Client: Which surface of the bacterial selenium metabolism protein YedF does my 91-residue minibinder cover?

Target: MGGTVVVMHAAELGRGDEVLGAKLAGSFLRTLAAVEPKPEAIVFYNAAVKLLAPESAALEALRQLEDAGVELLACVTCLEHFELTERLALGEVSNMRDIVQRLNAAAKVLTV

Starting binder: DNALTPAEEREGRRFIGSLRAMVAAEASPEEVLAFLRRESGGDLPRNMLLSRHMYDFVVSPEFKRLSKEDQAAFFRIRQALLQVKREIKAQ

Folding the sequences together gives this model.
Amino acid sequence: MGGTVVVMHAAELGRGDEVLGAKLAGSFLRTLAAVEPKPEAIVFYNAAVKLLAPESAALEALRQLEDAGVELLACVTCLEHFELTERLALGEVSNMRDIVQRLNAAAKVLTV
Amino acid sequence: DNALTPAEEREGRRFIGSLRAMVAAEASPEEVLAFLRRESGGDLPRNMLLSRHMYDFVVSPEFKRLSKEDQAAFFRIRQALLQVKREIKAQ
Repeated sequence: MGGTVVVMHAAELGRGDEVLGAKLAGSFLRTLAAVEPKPEAIVFYNAAVKLLAPESAALEALRQLEDAGVELLACVTCLEHFELTERLALGEVSNMRDIVQRLNAAAKVLTV
Repeated sequence: DNALTPAEEREGRRFIGSLRAMVAAEASPEEVLAFLRRESGGDLPRNMLLSRHMYDFVVSPEFKRLSKEDQAAFFRIRQALLQVKREIKAQ
């Protein structure tokens, strides 16, 4: 089971310019959807859970990843904070125990 | 390309129509889950097609015109559809 797990902790890639960071997050996800091998899962916590809401510009790339078998796991605590628990367009609600277990079992963890 | 065939689009409209009727009738979580299990038929590709129909609906202009309560109901139904997916994969 030792595949790659990607961790997204914000709706932006990197720290600095918020508008550029959001654009880079979209580019990263579109590129990830286009290349092989794909991660086994993407974990979303903190503000990254917003990427799974209906208004997210990243939805089409994320839908393609999900169609390809990539699990999209959103932290329930984070979803509750942002009032998104009942508003996920993609992915599934997960919890910190499951997320930690997935990270510990991964052969490679990429935090972006 | 992720385009649906015309037949799949018609089936999707029927599926979403059934769910809308169930939401309007305030169907219980158990009734919805049973419906989703039957529609999936224990078949992973079929379940994934239903999930695609849910996605297409929740990002549509039609969905945005629903009340906030009805929107929340559909998001809960989407999570139930993922539960059915997990059940199928556990077989």

Consultant: It covers a helix, nearby loops and adjoining strand residues, mainly using its own third and fifth helices. Every structure and binding verdict here comes from computation, not experiment. Each mutant is compared with the template, the best design so far.

Client: Is N2R/V58I/F75Y an improvement over the starting template?

Consultant: Yes, a predicted improvement, so it becomes the template. Y75 keeps the ring's contacts with target P54, E86 and R87 and adds L88. I58 rests on target A89 as valine does, while R2 finds no lasting partner. Binder M48 also gains target D67. No single mutation can take the credit.

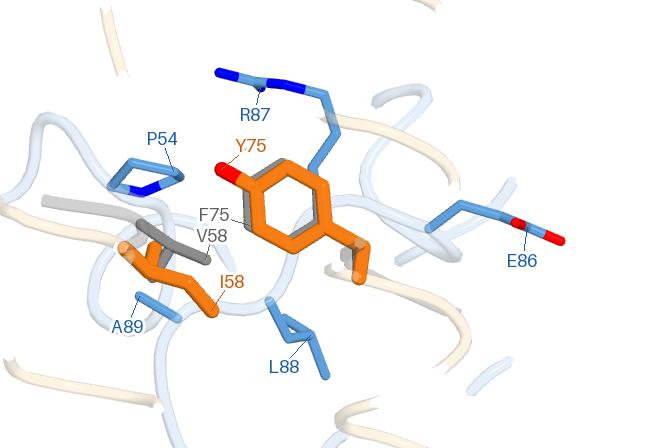
F75Y and V58I near target P54 and E86 to A89, with old side chains gray, new ones orange and target residues blue. Each close-up shows one of several predicted models, with close polar atoms joined by dashes; the description keeps to bonds found in a majority of the models.

Client: Which way does binding move with R78A?

Consultant: Downward, in the prediction. R78 hydrogen-bonds to the backbone of target L88, A89 and G91. Alanine cannot, and new backbone bonds from binder Q79 apparently don't compensate.

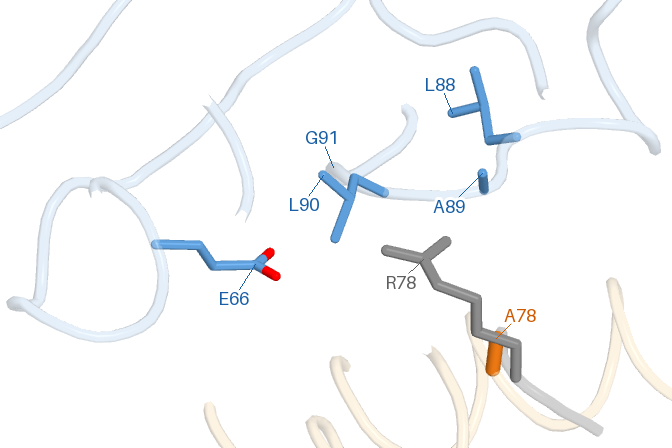
R78A beside target E66 and L88 to G91.

Client: Would binding suffer with L82Y?

Consultant: No, it is predicted to improve, and this mutant becomes the template. Leucine, on helix 5, meets only target E92. Tyrosine also reaches target E66 and G91, hydrogen-bonding to the former's side chain and the latter's backbone. That longer, polar reach probably helps, although binder R78 gives up some backbone bonds while Q79 gains others.

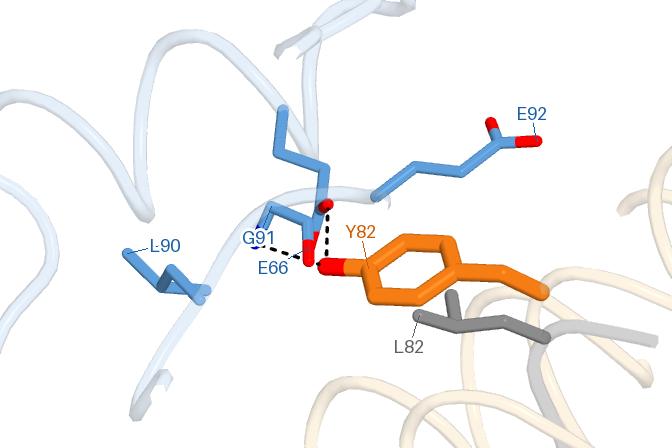
L82Y beside target E66, G91 and E92.

Client: Is Y55H favorable or unfavorable?

Consultant: Unfavorable, as modelled. Y55, on helix 3, lies against target L59, R63 and L90, whereas histidine retains only R63. The smaller, more polar ring seems to cover those leucines poorly.

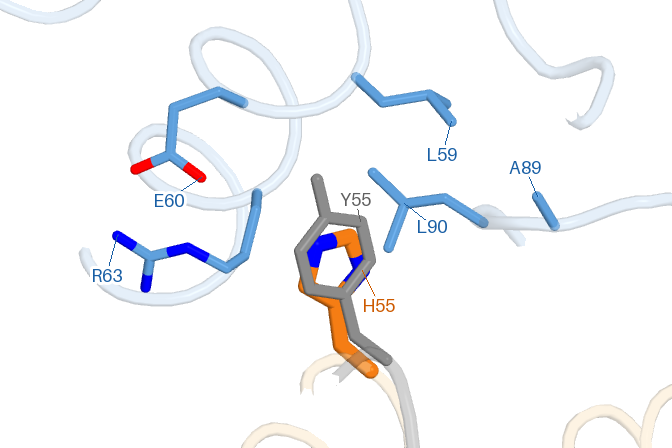
Y55H beside target L59, R63 and L90.

Client: Gain, loss or no change from V59E?

Consultant: A predicted loss. Valine only grazes target L59, and glutamate merely brushes target P54, L59 and A89. A charge may be unwelcome beside these nonpolar groups, and binder Y75 also loses target P54.

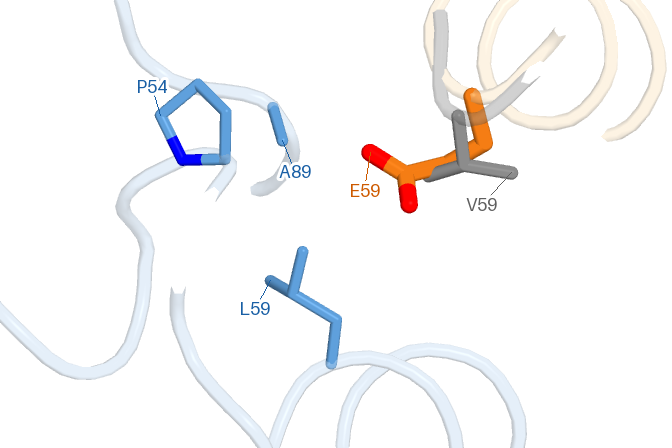
V59E near target P54, L59 and A89.

Client: Does M48H improve on the template?

Consultant: No, it's a computed step backward. Methionine, on helix 3, leans on target D67, while histidine holds no stable contact, which may explain the decline.

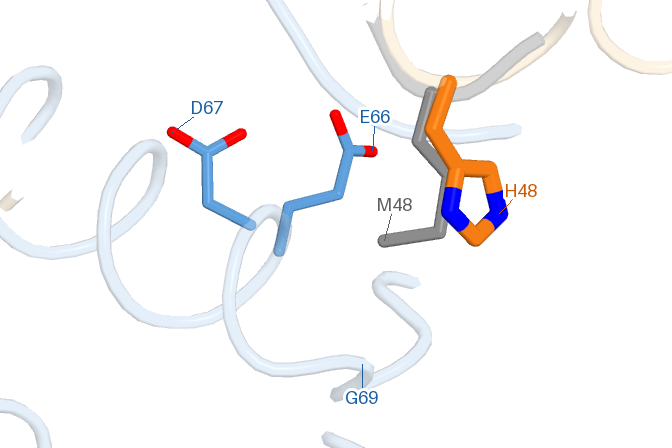
M48H near target E66, D67 and G69.

Client: In which direction does D1R take binding?

Consultant: Downward: predicted binding deteriorates. The terminal aspartate pairs with target R63 and touches Q64, though it sits near acidic E60 and D67. Arginine pairs with target E60 but faces R63's like charge, apparently a poor trade.

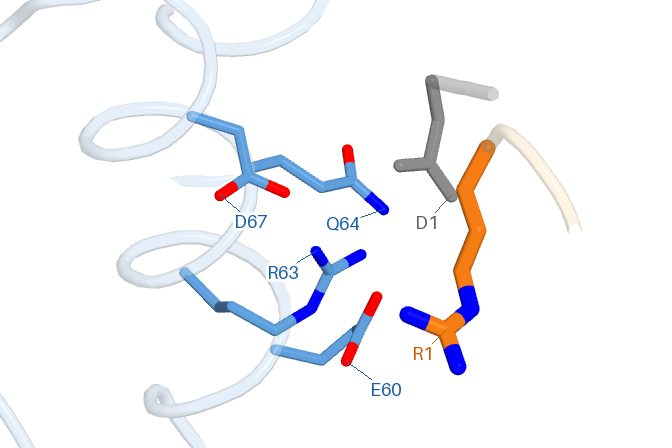
D1R near target E60, R63, Q64 and D67.

Client: If Q79N were made, would binding suffer?

Consultant: No, it is expected to improve, making this the new template. Glutamine bonds to the backbone of target G91 and V93, while the shorter asparagine bonds to that of T85. Binder R78 regains target L88, at the cost of bonds to E66 and A89, and binder Y55 adds target A89. The shorter amide may let its neighbors settle better.

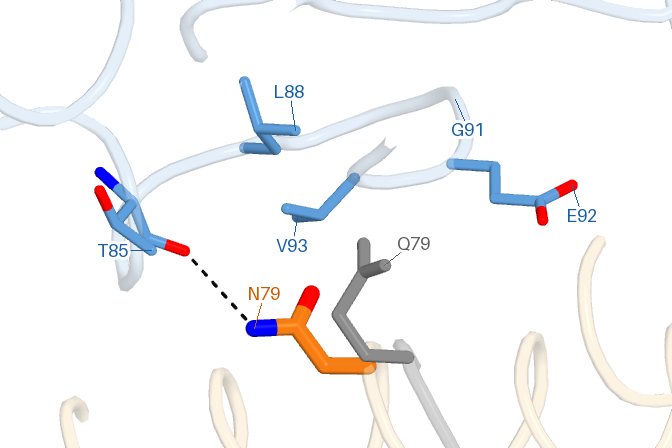
Q79N among target T85, L88, G91 and V93.

Client: Would you call Y55R favorable or unfavorable?

Consultant: Strongly unfavorable, by prediction. Tyrosine covers target L59, R63, A89 and L90, but with arginine the binder cannot be placed reliably. A positive charge among leucines and beside target R63 is a plausible cause.

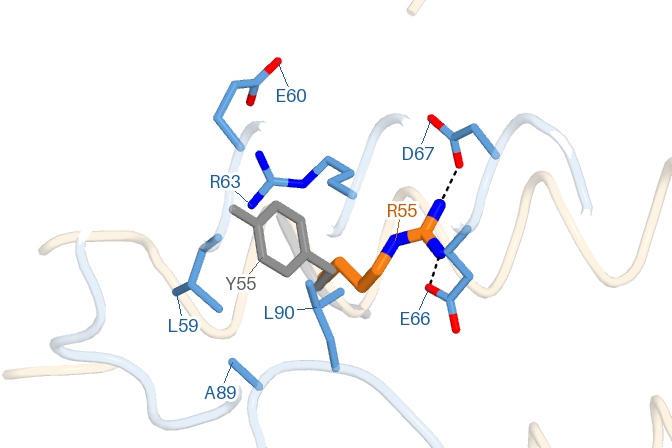
Y55R with target L59, R63, A89 and L90.

Client: Does R52S/Y75F/Y82V bring a gain, a loss or no change?

Consultant: A modelled loss. Serine drops R52's salt bridge to target D67, and valine keeps target E92 but lacks Y82's hydrogen bonds. F75 retains the tyrosine's contacts, so I suspect the other two mutations, though none is isolated here.

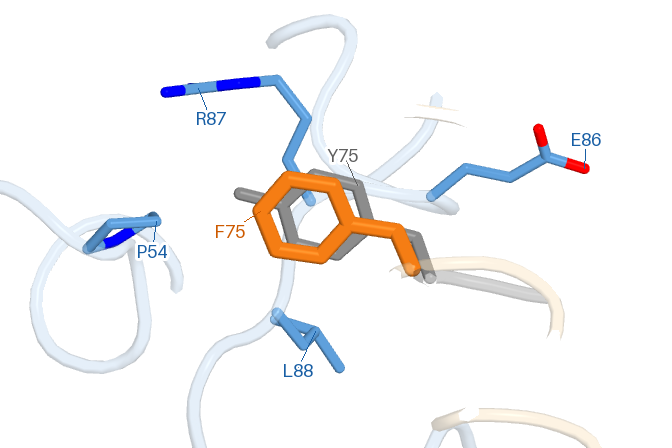
Y75F beside target P54, E86, R87 and L88.

Client: Is N79Y an improvement?

Consultant: No, it's a large predicted step backward. Tyrosine keeps the backbone bond to target T85 and adds others to R87 and L88, so its own contacts don't explain the result. Its bulk may disturb the neighbors, since binder R76 loses target E86 and binder Y55 loses target A89.

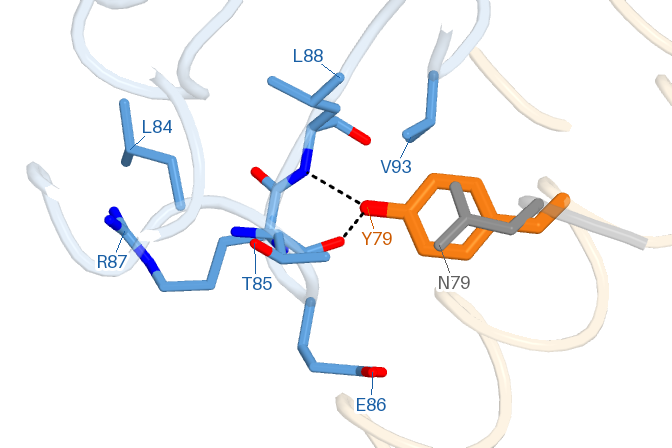
N79Y beside target T85 to L88 and V93.

Client: Where does binding go with R78L?

Consultant: Sharply downward, as computed. Leucine still touches target A89 but cannot replace arginine's hydrogen bonds to the L88 and G91 backbone. Binder N79 also lets go of target T85.

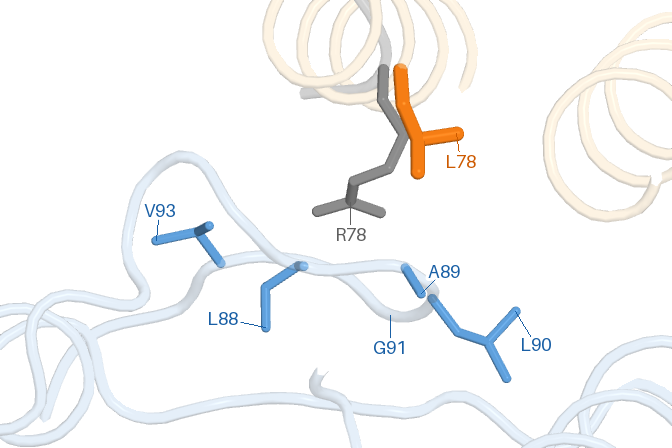
R78L beside target L88 to G91.

Client: Would binding suffer with R78I?

Consultant: Yes, predicted binding suffers badly. Isoleucine only skims target L88 and A89, and the backbone bonds vanish. Together with alanine and leucine, it suggests that this loop wants a long hydrogen-bond donor.

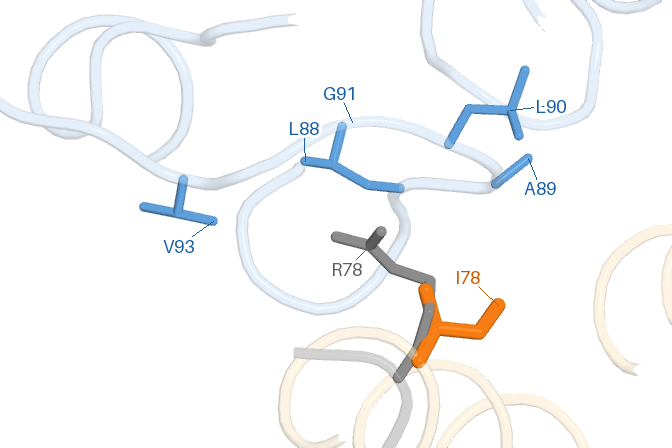
R78I beside target L88 to G91.

Client: Is R52Q favorable or unfavorable?

Consultant: Unfavorable, in the model. R52, on helix 3, lies against target R63 despite their like charges and forms a salt bridge with D67. Glutamine hardly reaches either, so the bridge and packing seem to outweigh the repulsion.

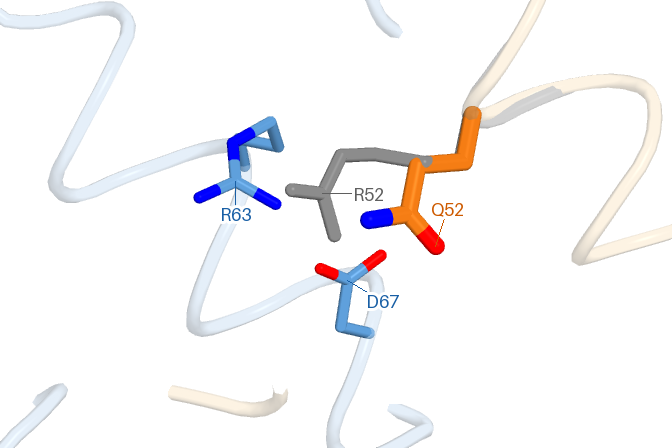
R52Q near target R63 and D67.

Client: Gain, loss or no change with R86P?

Consultant: A computed loss. R86 forms a salt bridge with target E92, whereas proline has no lasting contact. Proline may also distort helix 5.

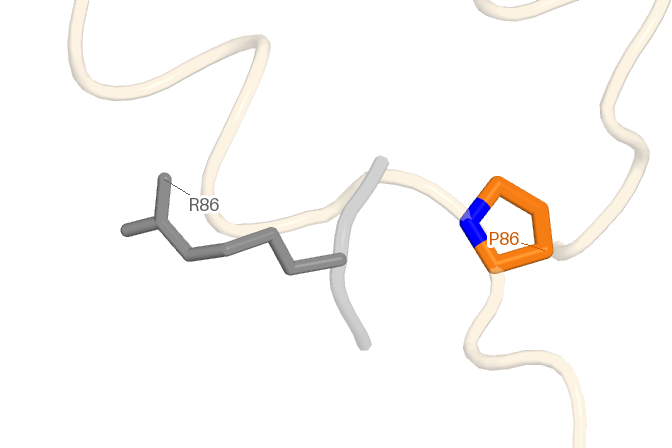
R86P, with the old binder laid onto the new pose and no target residue close enough to draw.

Client: Is V59A/Y75F/Y82W better than the template?

Consultant: No, it's a major predicted setback. The binder adopts a different pose: W82 meets target Q101, R102 and A105 instead of E66, G91 and E92, while A59 and F75 hold nothing steadily. The blame cannot be assigned to one mutation.

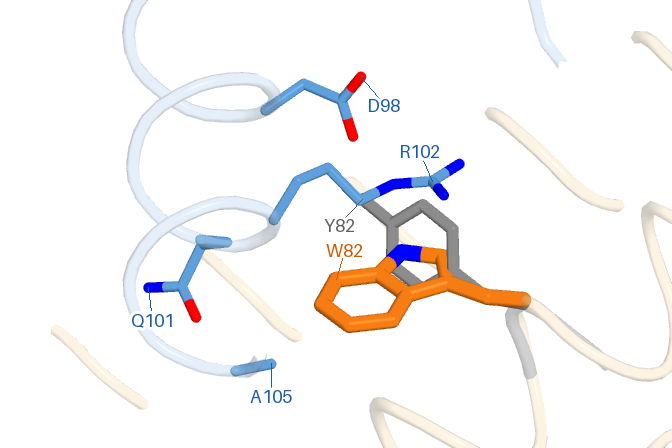
Y82W near target Q101, R102 and A105, with the old binder laid onto the new pose.

Client: Which way does Y55F shift binding?

Consultant: Neither way appreciably, by prediction, so the template stays. Phenylalanine covers the same target L59, R63, A89 and L90, suggesting that the ring matters and the hydroxyl is dispensable.

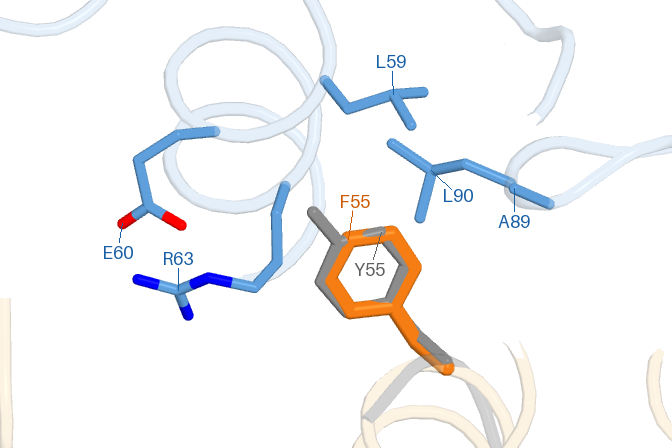
Y55F beside target L59, R63, A89 and L90.

Client: Would R52K/Y55F/R76M hurt binding?

Consultant: Yes, modelled binding suffers. K52 and F55 preserve their predecessors' contacts, while M76 touches target E86 without arginine's salt bridge. Since Y55F alone looks neutral, that missing bridge is a likely cause, but R52K may contribute.

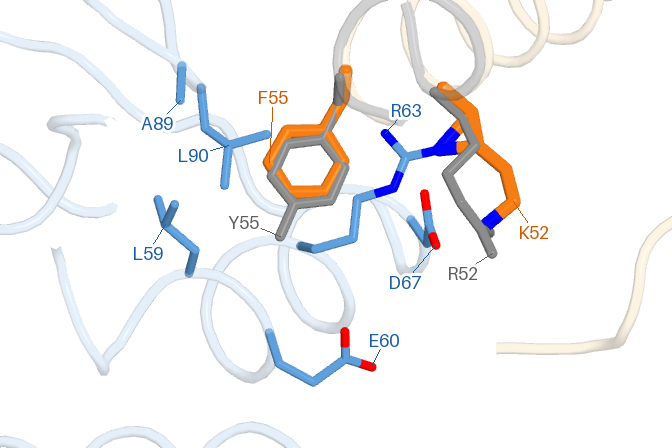
Y55F and R52K near target L59, R63, D67 and L90.

Client: Is I58W/R78I/K89H favorable or unfavorable?

Consultant: Strongly unfavorable, as predicted. In the template, I58 touches target A89, R78 bonds to the target loop, and K89 pairs with target E71. The mutant has no trustworthy pose to compare. R78I is very damaging alone, so the effects of the other two remain unclear.

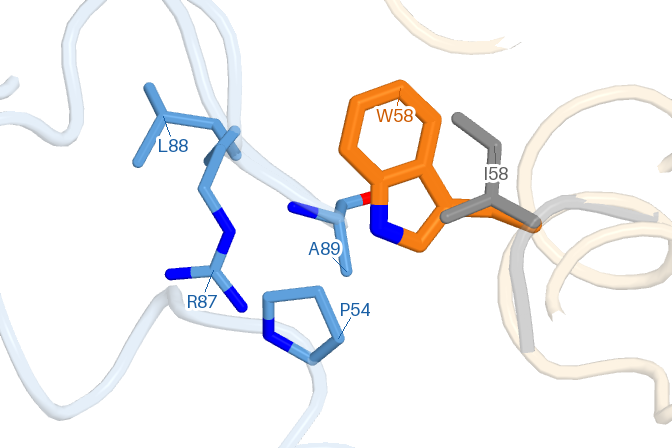
I58W near target P54 and R87 to A89, with the mutant laid onto the template's pose.

Client: Which design is best overall?

Consultant: The one carrying N2R/V58I/F75Y/Q79N/L82Y. Its predicted binding is far better than the starting binder's, and its interface is modelled with confidence.

Final binder: DRALTPAEEREGRRFIGSLRAMVAAEASPEEVLAFLRRESGGDLPRNMLLSRHMYDFIVSPEFKRLSKEDQAAFYRIRNALYQVKREIKAQ

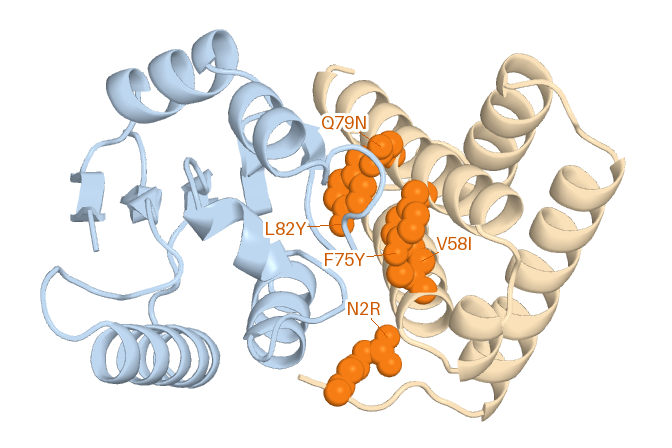
The final complex, with the target pale blue, the binder pale orange and side chains that differ from the start as orange spheres.

Client: So what does this target want from a binder?

Consultant: The predictions favor hydrogen bonds to the backbone of the target loop from T85 to G91, supplied by arginine at binder position 78, a compact asparagine at 79 and tyrosine at 82, which also reaches target E66. They favor tyrosine or phenylalanine at 55, over target L59 and L90. Binder Y75 and I58 extend the packing, though their separate contributions are unknown.

Around that core, they favor positive side chains facing target acids: R52 with D67, R86 with E92, probably R76 with E86, and possibly K89 with E71. They argue against aliphatic residues at 78, histidine or arginine at 55, a bulky ring at 79, glutamate at 59 and proline at 86, and against replacing M48 with histidine or D1 with arginine.